The binder, a nanobody, covered a largely helical face of a CdiI immunity protein domain-containing protein from Burkholderia, where exposed hydrophobic side chains lay among acidic and polar ones. Nothing described here was made or assayed, and both the structures and the effects on binding were computed.

Target sequence: MDTKHVELDQFISIYFGQDFDLFGNTIPEIVADYVSSSTEAERKKLLFDIDEFISLHPTDMEDAFENQFGKWFGVDLWGHTAKSFLEEIKRLLP

Starting nanobody: QVQLVESGGGPVEAGGSLRLSCAASGRTDSIKYMAWFRQAPGKEREFLSVLRWNTGRTSIADSVKGRFTMSRDPAKITVYLQMNGLKPEDTAVYYCAAASNPKYLLIYPDSDGADWGQGTQVTVSS

Predicted complex (target, then binder):
Amino acid sequence: MDTKHVELDQFISIYFGQDFDLFGNTIPEIVADYVSSSTEAERKKLLFDIDEFISLHPTDMEDAFENQFGKWFGVDLWGHTAKSFLEEIKRLLP
Amino acid sequence: QVQLVESGGGPVEAGGSLRLSCAASGRTDSIKYMAWFRQAPGKEREFLSVLRWNTGRTSIADSVKGRFTMSRDPAKITVYLQMNGLKPEDTAVYYCAAASNPKYLLIYPDSDGADWGQGTQVTVSS
């Protein structure tokens, strides 16, 4: 099975899925838990997956993000667009 | 390696309550998450709840929300599952699990990334 963006997919489904409040109530708090539970290799992969997603969707990012994650993840409910969310995650990664 | 021992199962009448315990021992400093699952005869293992060890925060599966709650006692390195309003459909073997990464409980529970107890039987009579 070819699962592009595996670390991004897992990250969003675990940390911003129905169990998100397990990890915290704010994006910085949730990302801090991811950082504490992940390896450096996983964090590098997440950063790569984010950059690749952005590069593949220069004009259709919001639709692509909604198609892939929007069935269960309401990024607008977090006060973000897909672009601003992905950039915020990148900013919070060490 | 973490050893997990569940207890508190048994027979109970419908509408009744049970409190399950899961005591952890061994390399417990590696535990960041603990979870409860159950498996009824002939069915796949079902996720019930997960607890983040360092904060005590929990998440409960929708199918049992309002009836089941998860909690911990950090002094005893133990988690609990309080089960109220039990129904015959709750009859199953209940398993405790522990992991250092939540993906081994929430995404890949069938992998070898988590430690599992042997289970405790809950039987709810009508």
């Amino acid at each position: 099975m070819d699962t592009k963006h595996v670390e991004l997919d897992q990250f969003i489904s675990i940390y911003f899925g129905q169990d998100f409040d397990l990890f915290g109530n704010t994006i910085p708090e949730i990302v801090a838990d991811y950082v504490s539970s992940s390896t450096e290799a996983e964090r590098k992969k997440l950063l790569f997956d984010i950059d690749e997603f952005i590069s593949l969707h220069p004009t259709d990012m919001e639709d692509a993000f909604e198609n892939q994650f929007g069935k269960w993840f309401g990024v607008d409910l977090w006060g973000h667009t897909a672009k601003s969310f992905l950039e915020e995650i990148k900013r919070l990664l060490p | 390696q973490v050893q997990l021992v569940e207890s508190g199962g048994g027979p109970v009448e419908a509408g009744g309550s049970l409190r399950l315990s899961c005591a952890a021992s061994g390399r417990t400093d590696s535990i960041k998450y603990m979870a409860w699952f159950r498996q009824a005869p002939g069915k796949e293992r079902e996720f019930l709840s997960v607890l983040r060890w360092n904060t005590g925060r929990t998440s409960i599966a929708d199918s049992v929300k309002g009836r089941f709650t998860m909690s911990r006692d950090p002094a005893k390195i133990t988690v609990y599952l309080q089960m109220n309003g039990l129904k015959p459909e709750d009859t199953a073997v209940y398993y405790c699990a522990a992991a250092s990464n939540p993906k081994y409980l929430l995404i890949y529970p069938d992998s070898d990334g988590a430690d599992w107890g042997q289970g405790t039987q809950v039987t709810v009579s009508s």

Residues were numbered sequentially along each chain, not by an antibody scheme. The nanobody's CDR1 and CDR2 loops met the target around D19, L22, F23 and D33, while CDR3 reached across to Q10, I14, S37 and E42. Each design carried one swap and was compared with the incumbent, the best sequence up to that point, initially the starting nanobody.

## Design 1: K103→L

The swap K103→L in CDR3 was predicted to diminish binding. The lysine had formed a salt bridge with target E42, whereas leucine lay against target Q10 and I14. Neither this packing nor a new hydrogen bond from binder R52 to target S36 appeared to make up for the lost charge pair.

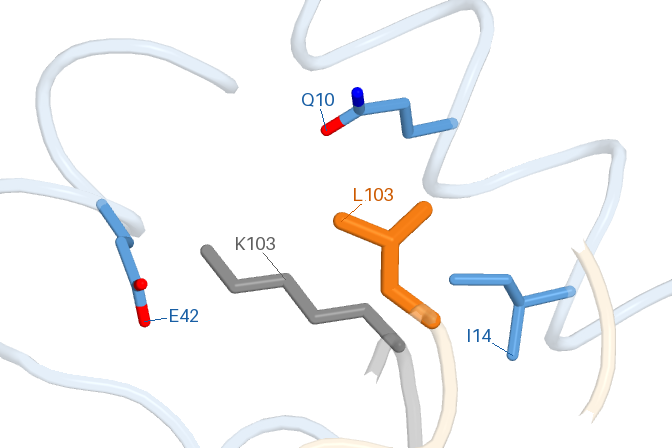
K103→L near Q10, I14 and E42, with the old side chain in gray, the new one in orange and the target's residues in blue. In every panel, a dashed line is a polar contact in that particular model; a bond that most other predictions lack is treated as absent in the text.

## Design 2: N101→L

With N101→L, also in CDR3, the nanobody was far less likely to bind, by the model. The asparagine had hydrogen-bonded to the backbone of target S37, which a leucine side chain cannot do. The variant could not be placed reliably on the target, so the loss of that bond was only a plausible explanation.

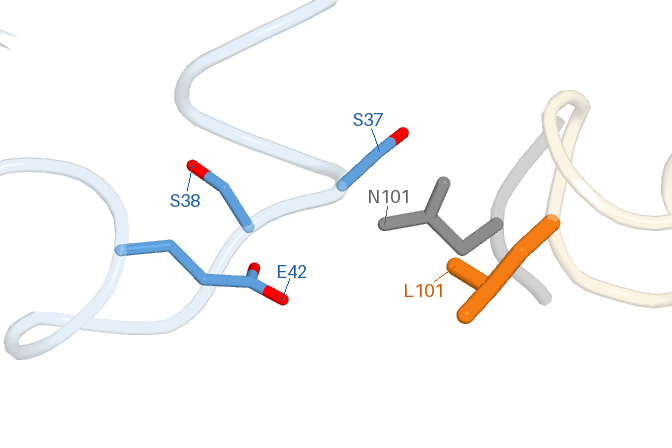
N101→L with target S37, S38 and E42.

## Design 3: S100→M

Computed binding stayed about level after S100→M. This CDR3 serine only grazed target S37, and the longer methionine did no more. Binder I107 picked up a contact with target Q10 to no evident benefit, and the serine was kept.

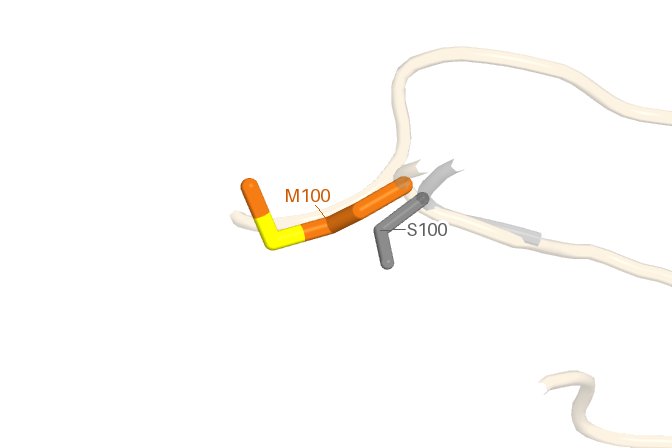
S100→M, with no target residue close enough to be drawn.

## Design 4: S100→D

S100→D likewise scored alongside the incumbent in predicted binding. Aspartate made the same glancing contact with target S37. A negative charge might have been costly near so acidic a surface, but this position probably lay too far toward the edge to feel it.

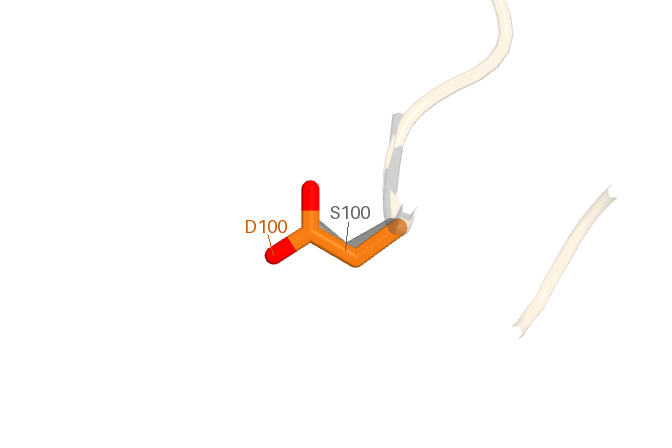
S100→D, with no target residue near enough to appear.

## Design 5: Y33→F

Y33→F in CDR1 was predicted to boost binding, and the design became the incumbent. The tyrosine had rested on target L22 and F23 while hydrogen-bonding to target D33. Phenylalanine kept the hydrophobic contacts without that bond, and binder R52 gained a hydrogen bond to target S36. The ring was apparently the useful part, and the hydroxyl may have cost more to remove from water than its bond repaid.

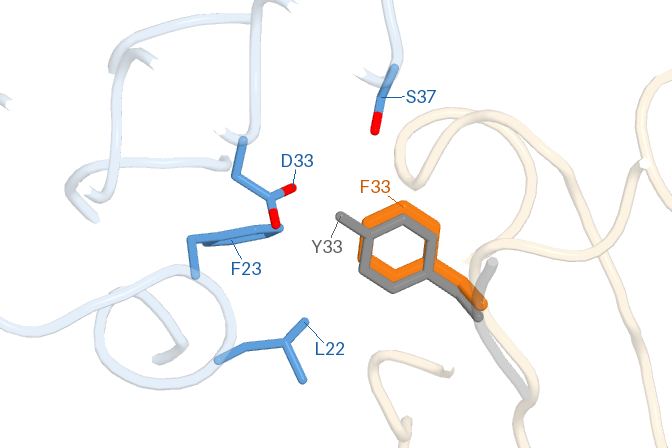
Y33→F with target L22, F23, D33 and S37.

## Design 6: K103→N

The design carrying K103→N was expected to be a much weaker binder. Asparagine is polar but shorter than lysine and uncharged, so it could not reproduce the salt bridge to target E42. No trustworthy complex emerged for inspection. Together with the leucine result, this suggested that the position needed lysine's charge, its reach or both.

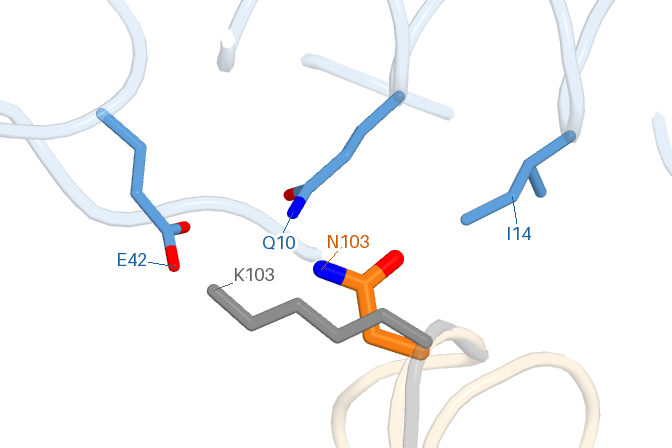
K103→N with target Q10, I14 and E42.

## Design 7: R52→L

Computed binding went down with R52→L in CDR2. The arginine had lain against target L22 and D33, forming a salt bridge with D33 and a hydrogen bond with target S36. Leucine retained only the L22 contact. A purely hydrophobic side chain seemed a poor match for a site bordered by these polar groups.

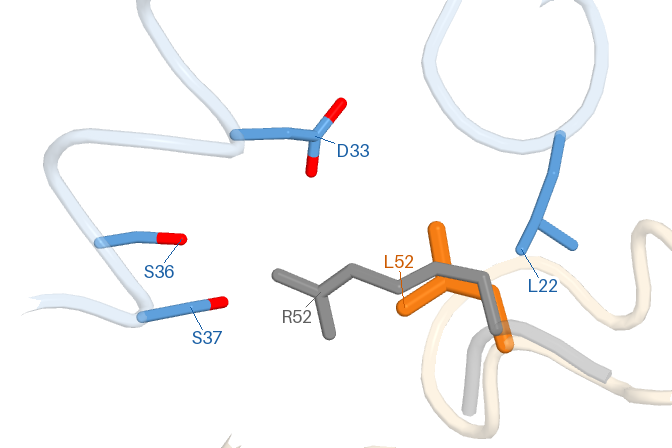
R52→L with target L22, D33, S36 and S37.

## Design 8: S59→R

S59→R in CDR2 scored far below the incumbent in predicted binding. The serine had sat against target D19 and hydrogen-bonded to it. Arginine formed salt bridges with target D19 and D21, bonded to the backbone of Q18 and touched L22. These seemingly favorable contacts did not explain the drop, although fitting so large a side chain may have strained the interface.

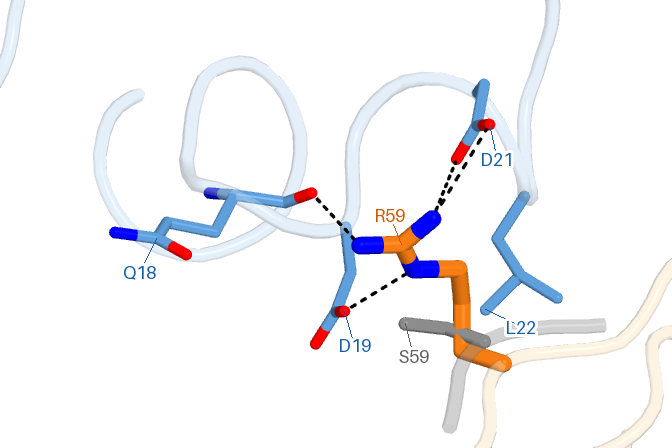
S59→R with target Q18, D19, D21 and L22.

## Design 9: S100→T

The model found S100→T about as likely to bind as the incumbent. Threonine, like the serine, methionine and aspartate before it, merely brushed target S37. The position appeared indifferent to these changes in size, charge and branching, and it remained serine.

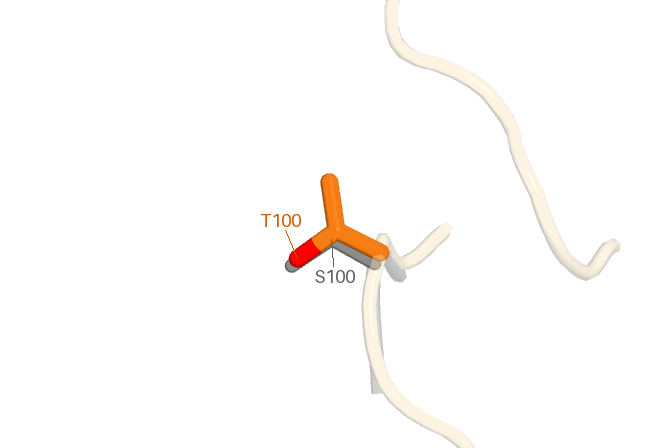
S100→T, with no target residue within drawing distance.

## Design 10: I107→W

I107→W in CDR3 left predicted binding essentially unchanged and was not kept. The isoleucine had leaned on target Q10 and I14. Tryptophan preserved both contacts and extended to target S13, while binder P102 gained a contact with target Y15. There was evidently room for a large ring, but covering more surface brought no clear return.

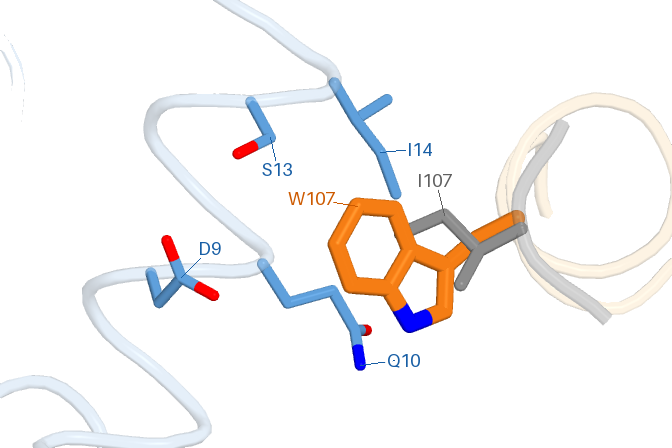
I107→W with target D9, Q10, S13 and I14.

## Design 11: I107→L

Computed binding went up with I107→L, which joined F33 in the new incumbent. Leucine touched the same target residues as isoleucine, Q10 and I14, so the contacts alone did not account for the gain. Branching one carbon farther from the backbone may have let it settle more comfortably against the target helix.

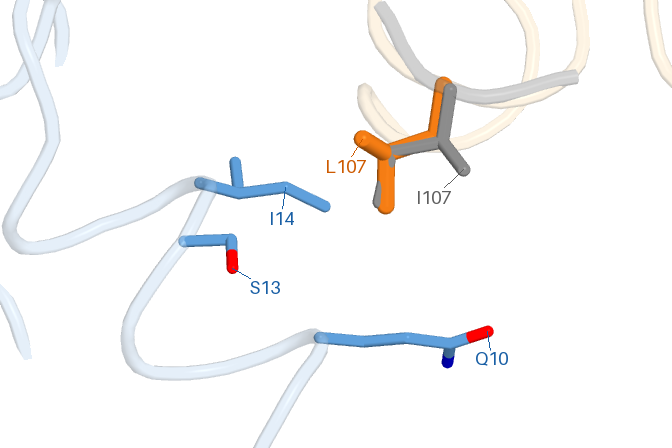
I107→L with target Q10, S13 and I14.

## Design 12: S59→K

S59→K was predicted to diminish binding sharply. Lysine still touched target D19 but lacked the serine's hydrogen bond to it, and binder R52 lost its bond to target S36. Both long, basic replacements had now fared badly beside an acidic residue, suggesting that a compact fit mattered more here than opposite charge.

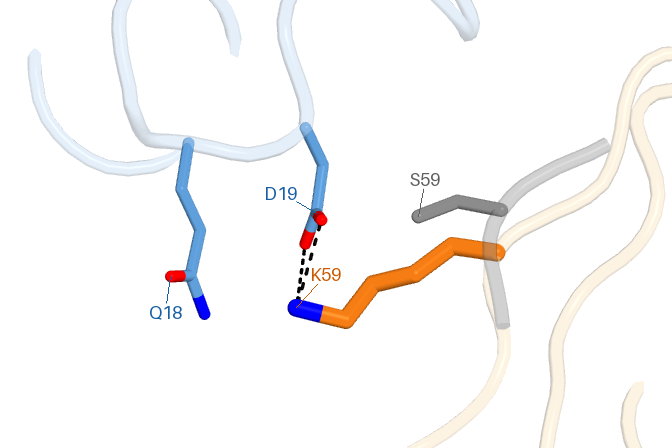
S59→K with target Q18 and D19.

## Design 13: R57→F

After R57→F in CDR2, the nanobody was expected to bind far more weakly. The arginine had hydrogen-bonded to the backbone of target D21 and stretched along L22 and G24. Phenylalanine kept only the L22 contact, and the bond between binder R52 and target S36 disappeared too. A ring with no hydrogen-bond donor probably could not secure this edge of the site.

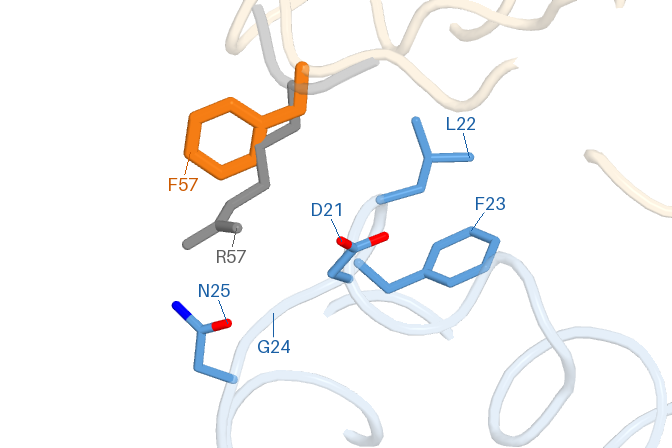
R57→F with target D21, L22, F23, G24 and N25.

## Design 14: P102→S

Computed binding fell steeply with P102→S in CDR3. The proline had nestled among target I14, Y15 and F23, of which serine reached only F23. A new contact between binder K32 and target S37 did not compensate. The swap likely left a hydrophobic patch poorly covered, and it may also have loosened a loop that proline had stiffened.

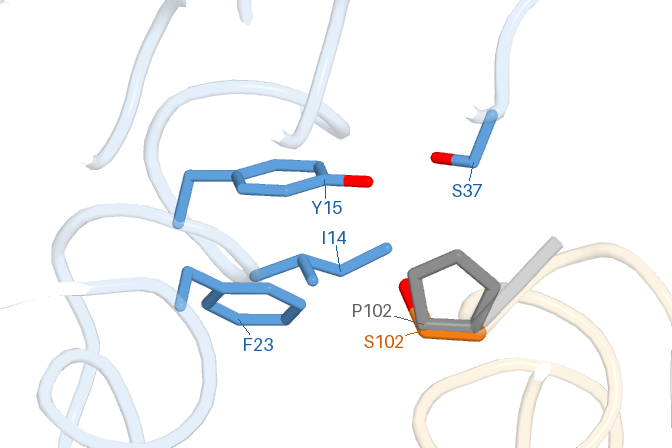
P102→S with target I14, Y15, F23 and S37.

## Design 15: L107→K

L107→K made little difference to predicted binding, and leucine stayed. Lysine gave up the contact with target Q10, kept that with I14 and added a hydrogen bond to S13. Its hydrocarbon stem could apparently stand in for part of the leucine, with the polar tip perhaps offsetting what was lost.

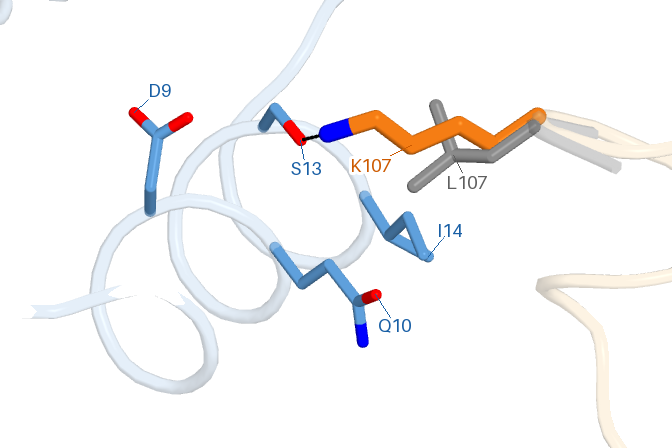
L107→K with target D9, Q10, S13 and I14.

## Design 16: R52→N

R52→N was expected to give a stronger binder and became the incumbent. The arginine's salt bridge with target D33 and hydrogen bond with target S36 were lost. Asparagine instead hydrogen-bonded to D33 and to the backbone of target L22, while still lying against that leucine. Set beside R52→L, this suggested that the site rewarded well-placed hydrogen bonds and did not require a positive charge.

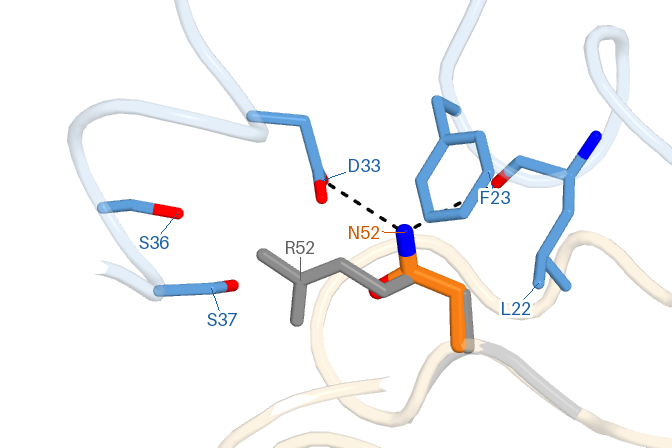
R52→N with target L22, F23, D33, S36 and S37.

## Design 17: L106→V

With L106→V in CDR3, predicted binding scored below that of the incumbent. The leucine had made only light contact with target I14, D19, L22 and F23, and the shorter valine held no consistent contact at all. Even a loose fit over this mostly hydrophobic area seemed to contribute, though leucine may also have supported the loop's shape.

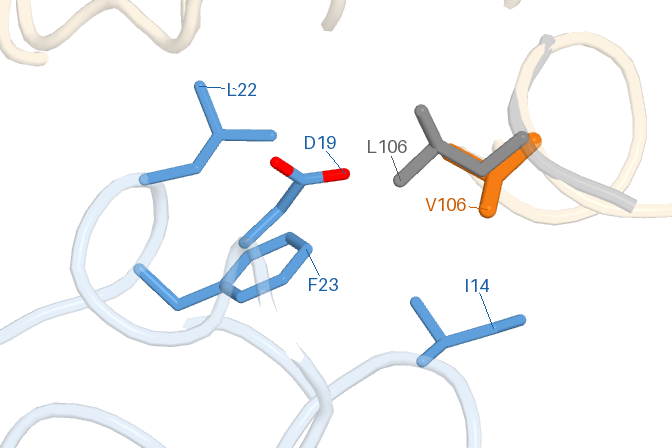
L106→V with target I14, D19, L22 and F23.

## What the target favored

The best design overall was design 16, carrying Y33→F/R52→N/I107→L. It was predicted to bind far better than the starting nanobody, and its interface was modelled with confidence.

Final nanobody: QVQLVESGGGPVEAGGSLRLSCAASGRTDSIKFMAWFRQAPGKEREFLSVLNWNTGRTSIADSVKGRFTMSRDPAKITVYLQMNGLKPEDTAVYYCAAASNPKYLLLYPDSDGADWGQGTQVTVSS

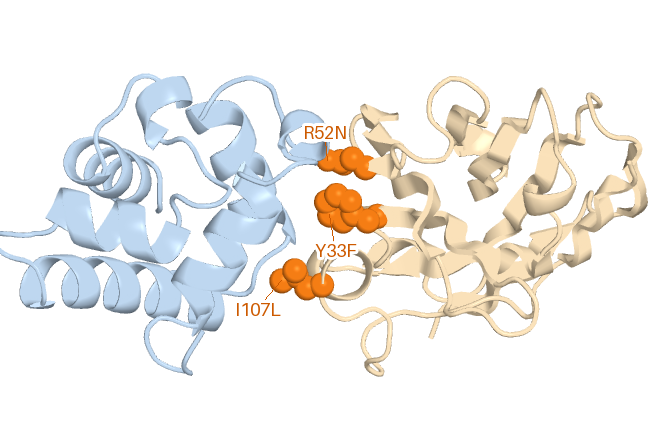
The whole final complex, with the target in pale blue, the binder in pale orange and the side chains that differ from the start as orange spheres.

The predictions favored nonpolar cover for the target's I14, Y15, L22 and F23. The binder supplied it through a plain aromatic ring at 33, proline at 102, leucine rather than valine at 106, and leucine at 107, where lysine did about as well. Binder V50 also lay against target L22, Y108 met Q10 and K32 bonded to the backbone of S36, but none of these was varied.

Around that patch, the predictions favored polar side chains of the right length. Binder N52 bonded to target D33 and the L22 backbone, R57 to the D21 backbone, S59 to D19 and N101 to the S37 backbone, while K103 paired with E42. Position 100 tolerated every swap tried without gaining from any. The changes to avoid, by the model, were hydrophobic replacements at 52, 57, 101 or 103, loss of the charge at 103, serine at 102, and long basic side chains at 59, however inviting the nearby acidic residues looked.